Nanobody variants against a Spirochaetales nucleotidyltransferase domain-containing protein

The surface this nanobody covers consists mainly of one helix and the loop after it, on a nucleotidyltransferase domain-containing protein from Spirochaetales. The helix displays leucines beside a glutamate, and the loop carries histidine, arginine and glutamate. All structures and outcomes here come from computation, and none from experiment.

Target sequence: MNEAEEIKKKLSEYFSQNEKIDTVLLFGSFSKGTFNENSDIDIAVHSQLPLDYETLSTIQTELSLLCHREIDLSDLAQAEGIFLYQIMTTGVKIKIKPTVFVKYLTKALCFKEDFLPAIEYIRREKIRRFVNG

Starting nanobody: QVQLQESGGGLVQPGGSLRLSCAASGFTFSSYNMYWVRQAPEKGLEWVSTIRSGDGSTYYKDSVKGRFTVSRDNAKNTLYLQMNSLKPEDAAQYYCAKEPDDSSYYDFAGLSRGQGTQVTVSS

A model of the two together, with the target as the first chain:
């Protein structure tokens, strides 16, 4: 029943100790309300300094020990397109530096303005051709 | 003082099996969750499996689920990892580790673990 709340508390406590990681968002099944005991935990993190593979791997391992499940850790600075848009618009906030959050939300919204109308036009043309064609 | 000693590693062919053991002393073994983690060359440290104290519930990284089985013998203070259907990507130094006393604070550098045992998978 409260497993999701327990996980959020553990993550908040874990990341409160790490000054290098300034922003943490949960996405995927957790943010969609479909989280269950078999679900991976999808986490996006940001640091002002580049996050190397060893650092990301250590965080993943520590969180897997803490949460008893697979952790899929993503570097927010490397996220783009639909992936970034989903993280920034649906993500559950664990730790937020406002300037970082606004920066990546803005980037995600610019993608939507530049790309989404073209996607919707293509979808409408596919539907029109199917019905009329 | 906490002591953990891994053993049972070795060289096997793809598809082979190994059983790792971890002898524990210096703490009340049955009271702590225990972990297996691994580290391959050029890769970071990776969680493999957890077995809980109390009810003995087991948890596995997705890529090993169905192939690896963690178990514990509290009477012998020993943790085991049965590894079947081994793949080249399973080759690593394997460590057993003890749950920290302060459960609100995980520092992997300070995690009590042994020296590790090497698993090599080669054709």
């Amino acid at each position: 029943m409260n497993e999701a709340e327990e996980i959020k508390k553990k993550l908040s406590e874990y990341f409160s100790q790490n000054e290098k990681i300034d922003t943490v968002l949960l996405f995927g099944s957790f943010s969609k309300g479909t989280f269950n005991e078999n679900s991976d935990i999808d986490i996006a993190v940001h640091s002002q300094l580049p996050l190397d593979y060893e650092t990301l791997s250590t965080i993943q391992t520590e969180l897997s020990l803490l949460c008893h499940r697979e952790i899929d850790l993503s570097d927010l600075a490397q996220a783009e397109g639909i992936f970034l848009y989903q993280i920034m618009t649906t993500g559950v906030k664990i730790k937020i530096k406002p300037t970082v959050f606004v920066k990546y939300l803005t980037k995600a919204l610019c993608f939507k303005e530049d790309f989404l109308p073209a996607i919707e036009y293509i979808r409408r043309e596919k539907i029109r051709r199917f019905v009329n064609g | 003082q906490v002591q953990l000693q891994e053993s049972g590693g070795g060289l096997v062919q793809p598809g082979g099996s190994l059983r790792l053991s971890c002898a524990a002393s210096g703490f009340t073994f049955s009271s702590y969750n225990m972990y297996w983690v691994r580290q391959a060359p050029e890769k970071g440290l990776e969680w493999v499996s957890t077995i809980r104290s109390g009810d003995g519930s087991t948890y596995y990284k997705d890529s090993v689920k169905g192939r690896f089985t963690v178990s514990r013998d509290n009477a012998k203070n020993t943790l085991y990892l049965q590894m079947n259907s081994l793949k080249p990507e399973d080759a690593a130094q394997y460590y057993c580790a003890k749950e920290p006393d302060d459960s609100s604070y995980y520092d992997f550098a300070g995690l009590s673990r042994g020296q590790g045992t090497q698993v090599t998978v080669s054709s």

Residues are numbered sequentially along each chain, not by an antibody scheme. Mutations are always in the nanobody, and each variant is compared with its parent, the best design so far.

1. What does Y35W do in CDR1, where the tyrosine rests on target L65? The variant scores below the parent. It has no reliable pose, so contacts cannot explain the drop, but tryptophan may be too bulky here.

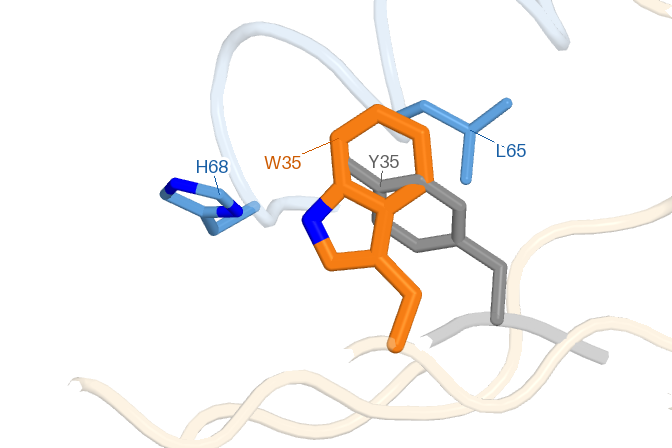
Y35W is shown with the old side chain gray, the new one orange, and target L65 and H68 blue. Only one of the repeated predictions is pictured each time, with dashes for its possible hydrogen bonds; a bond that most other predictions lack is treated as absent in the text.

2. How does Y59L+L111I fare, given that Y59 in CDR2 lies against target H68 and L111 in CDR3 grazes target L65? The pair scores below the parent. The nanobody's placement is uncertain, and this variant alone cannot separate the two mutations.

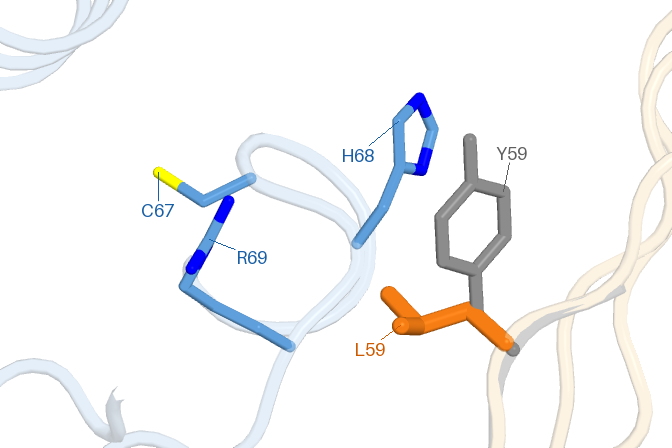
Y59L is laid onto the parent's pose beside target C67, H68 and R69.

3. What about Y59L+Y106V, which replaces the tyrosines touching target H68 and L66, respectively? This also scores below the parent, with no dependable pose. Smaller side chains may cover the surface less well, though either mutation could be responsible.

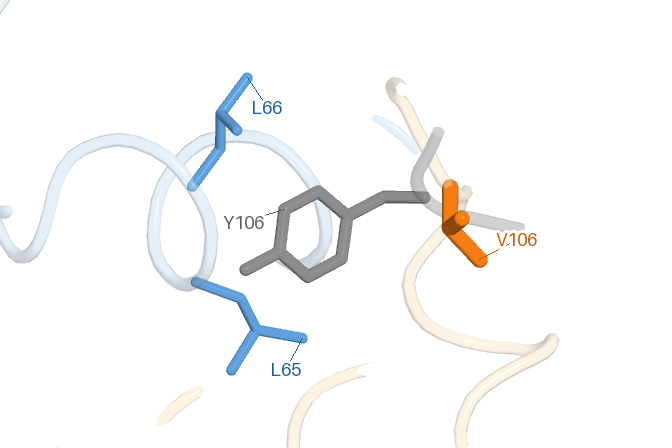
Y106V is laid onto the parent's pose near target L65 and L66.

4. What follows from Y105M+Y106R in CDR3, whose tyrosines meet target Q17 and L66? The score falls below the parent's, and no clear arrangement emerges. A charged arginine may suit the target's leucines poorly, but its effect is not isolated.

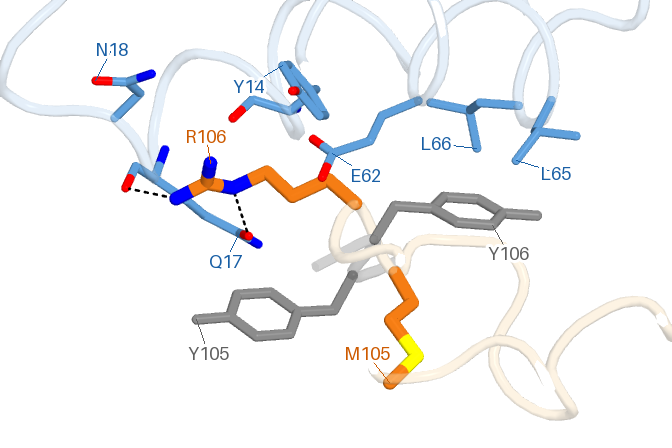
Y105M+Y106R appears with target Y14, Q17, E62, L65 and L66.

5. How does Y35E compare, putting an acid where a ring meets target L65? It scores below the parent. The pose is unresolved, but placing a charge against leucine is a plausible cost.

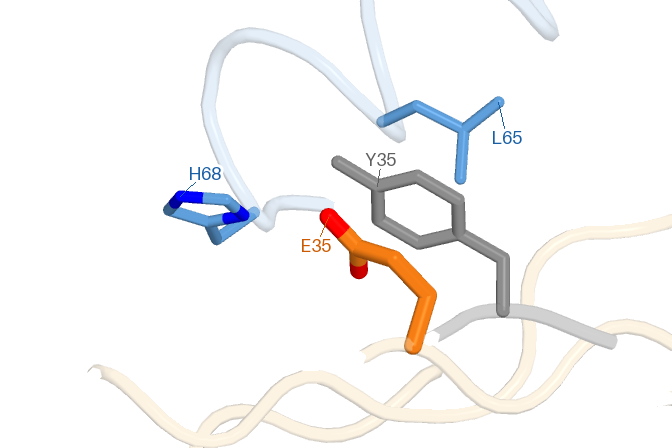
Y35E is drawn with target L65 and H68.

6. What does Y59L do alone, replacing the ring against target H68? It scores below the parent, again without a trustworthy pose. This mutation could therefore account for variants 2 and 3, leaving L111I and Y106V unjudged. Leucine may lack the reach or polar tip that this loop favors.

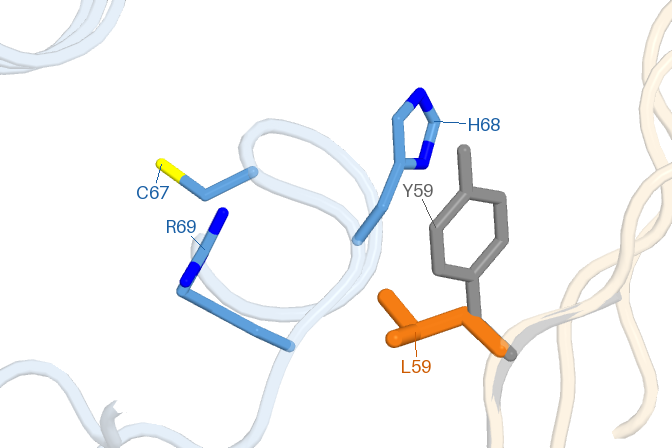
Y59L is overlaid on the parent's pose next to target C67, H68 and R69.

7. What happens with D107T, at a CDR3 aspartate close to target E62? The variant scores above the parent and takes its place. Threonine only brushes E62, while nanobody Y105 and F108 lose their packing against Q17 and E62, respectively. The gain probably comes from relieving repulsion between two acids.

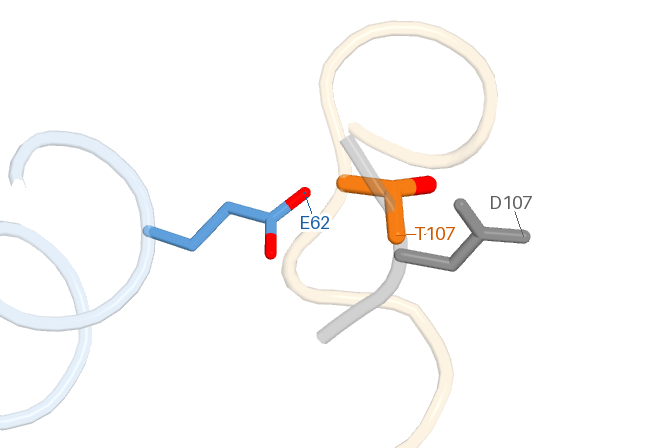
D107T is shown beside target E62.

8. Does E99F matter, at a CDR3 position with no stable target contact? It scores about level with the parent and is not kept. Phenylalanine reaches target L65 and nanobody F108 regains its packing against E62, but nanobody Y106 loses a contact with L65. One hydrophobic contact may simply replace another.

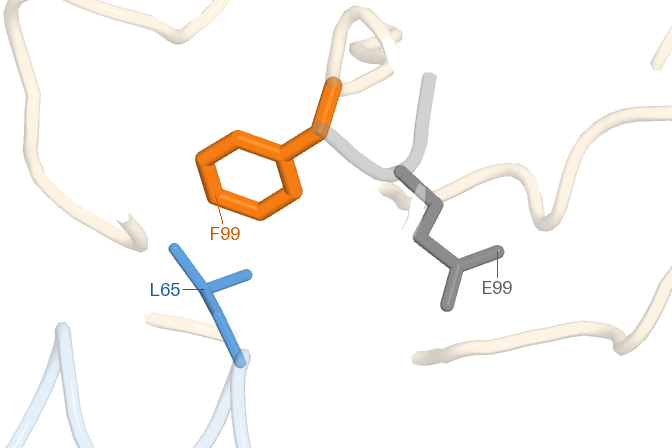
E99F appears with target L65.

9. Where does Y59R+Y106W rank, changing one tyrosine on target H68 and another on target L65 and L66? It scores above the parent, and both mutations carry forward. Arginine stays against H68 and hydrogen bonds to its backbone, despite sitting near the positive target R69. Tryptophan covers both leucines, perhaps more fully with its larger ring. Either change could supply the gain.

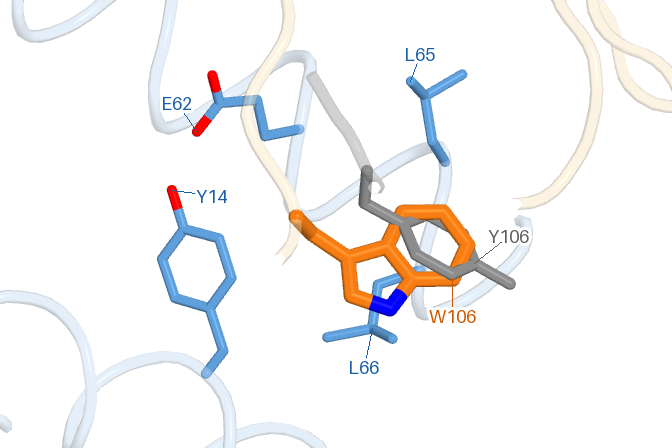
Y106W is drawn among target Y14, E62, L65 and L66.

10. What comes of Y35T+L111F, where the tyrosine presses on target L65 and the leucine skims it? The score is about unchanged, so the parent stays. Both new side chains lie against L65. Nanobody N33 and E99 gain contacts with target H68, and R59 pairs with target E3, but framework L45 and E46 lose contacts with target T61. These shifts may cancel.

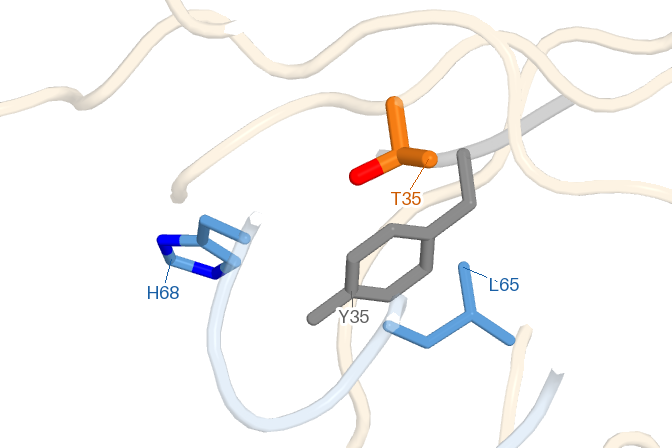
Y35T is shown near target L65 and H68.

11. What is the effect of F108L, at a CDR3 residue making a backbone hydrogen bond with target E62? Scoring above the parent, this variant becomes the new one. Leucine keeps the bond and nestles against target T58, T61 and E62, suggesting that it fits the helix better than the ring does. Nanobody R59 also gains a salt bridge to target E3, while L45 and E46 lose contacts with T61.

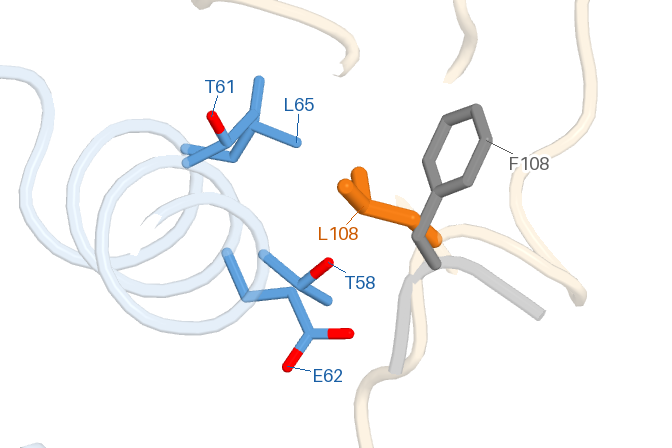
F108L appears alongside target T58, T61, E62 and L65.

12. How does the reversion R59Y fare, removing an arginine bonded to target E3 and the H68 backbone? It roughly ties with the parent, which keeps R59. Tyrosine touches H68 without either bond, nanobody Y35 loses its hydrogen bond to target L65, and nanobody R52 leaves H68. The arginine's bonds seem dispensable, which points to Y106W as the likelier source of the gain in variant 9.

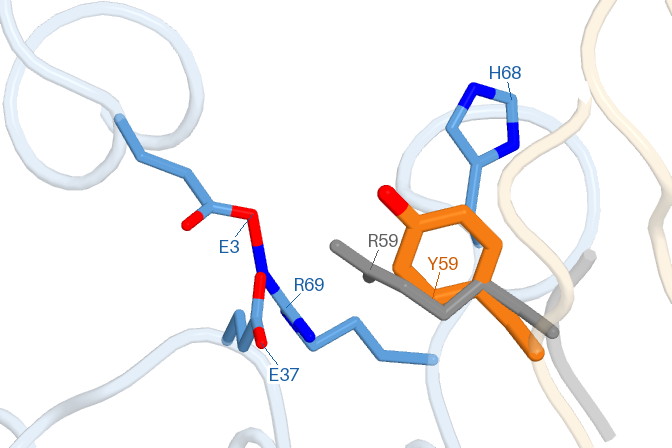
R59Y is drawn with target E3, E37, H68 and R69.

13. What does T50L do in CDR2, where threonine touches target H68? It scores below the parent. Leucine still meets H68, but nanobody W47 and R59 no longer lie against it, and the salt bridge to target E3 is lost. New contacts form with target E37, H68 and E62, yet the larger side chain seems to crowd its neighbors.

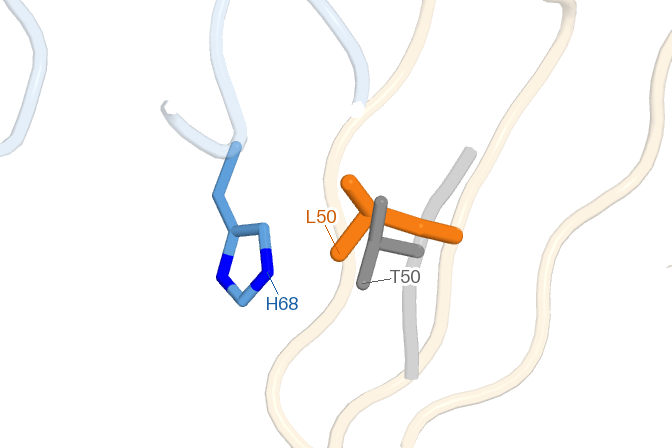
T50L is shown beside target H68.

14. And T50Q, which offers target H68 a longer polar group in place of that threonine? The score lands far below the parent's, with no credible pose. Since both leucine and glutamine lose ground, size is a likelier problem than polarity.

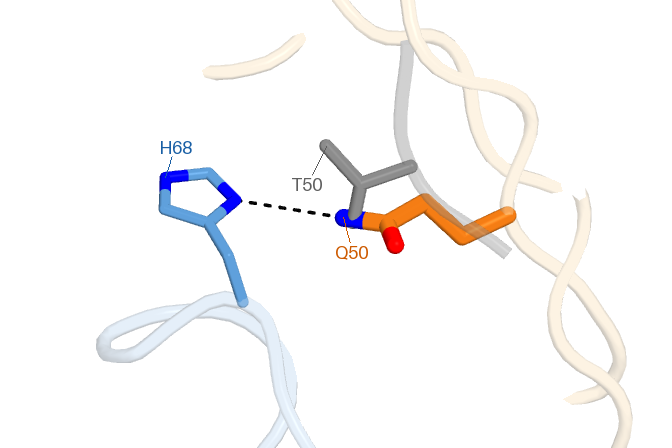
T50Q appears next to target H68.

15. What changes with S104I, at a CDR3 serine making a backbone hydrogen bond with target Q17? The variant scores on a par with the parent and is set aside. Isoleucine loses the bond and only skims target E13 and Q17, so this contact probably contributes little.

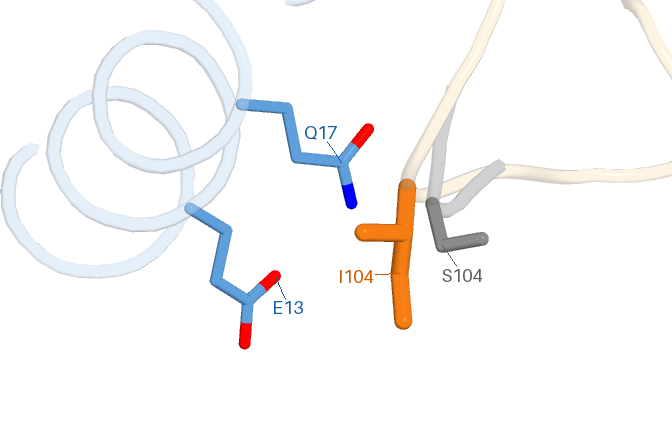
S104I is drawn with target E13 and Q17.

16. How does Y35K compare, replacing a tyrosine that now both rests on target L65 and hydrogen bonds to its backbone? It scores far below the parent. Lysine keeps both interactions and adds a hydrogen bond to target H68, so the contacts do not explain the result. As with Y35E, burying a charge may be the cost.

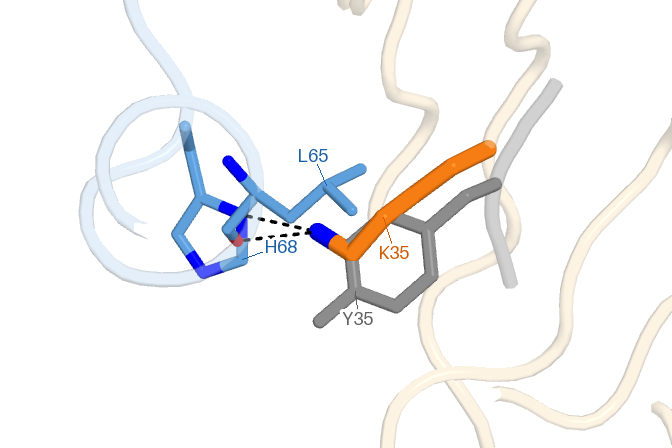
Y35K is shown with target L65 and H68.

17. What about R59Q, at the arginine that bonds to target E3 and H68 and sits near target R69? The score holds about steady, and the parent is retained. Glutamine lies against H68 without those bonds, while nanobody R52 now sits near the like-charged R69. A positive charge appears unnecessary at position 59.

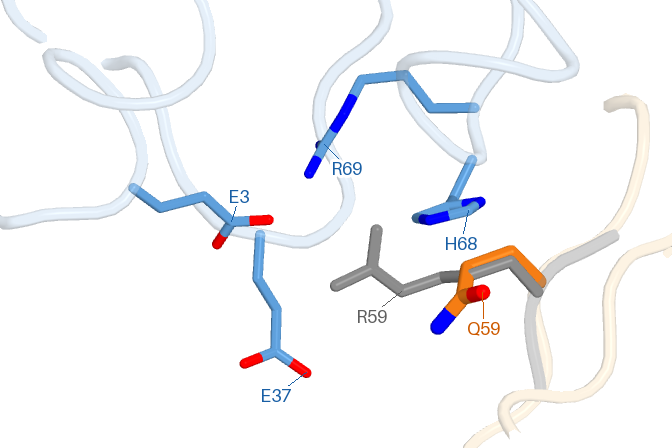
R59Q appears among target E3, E37, H68 and R69.

18. What results from T107D, restoring aspartate where threonine lightly touches target E62? It scores below the parent. Aspartate also makes only glancing contact, but charges act at a distance, so repulsion would fit both this result and variant 7.

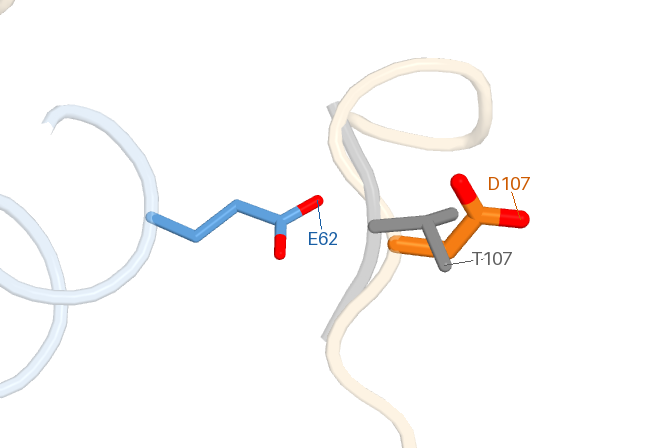
T107D is drawn beside target E62.

The best design is variant 11, which carries Y59R+Y106W+D107T+F108L. It scores far above the start, and its interface is predicted with moderate confidence.

Final nanobody: QVQLQESGGGLVQPGGSLRLSCAASGFTFSSYNMYWVRQAPEKGLEWVSTIRSGDGSTRYKDSVKGRFTVSRDNAKNTLYLQMNSLKPEDAAQYYCAKEPDDSSYWTLAGLSRGQGTQVTVSS

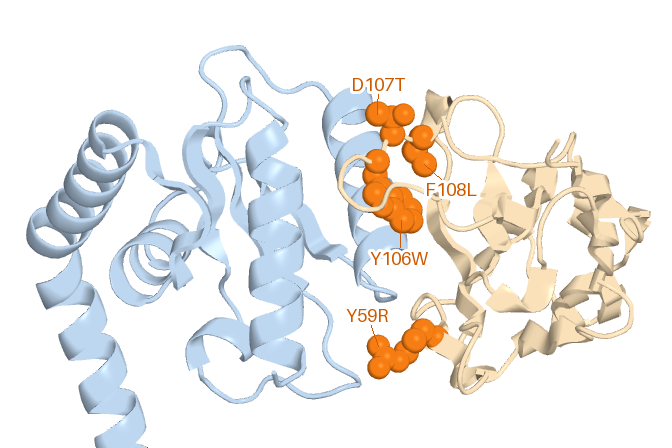
The whole final complex shows the target in pale blue and the nanobody in pale orange, with side chains that differ from the start as orange spheres.

The predictions favor a binder that covers the target helix with uncharged, largely hydrophobic side chains: Y35 on target L65, W106 across L65 and L66, and L108 against T58, T61 and E62. Beside target E62, position 107 does better with neutral threonine than with aspartate. At target H68, they favor a small residue at 50 and a long side chain with a polar tip at 59, where arginine, tyrosine and glutamine score alike. Framework W47 spans the helix end and loop, and K61 pairs with target E70, though neither is varied here.

For predicted binding, the things to avoid are a charge or tryptophan at 35, larger residues at 50, leucine at 59, an acid at 107 and the combination Y105M+Y106R. Extra hydrophobic bulk at 99 or 104 brings no computed benefit.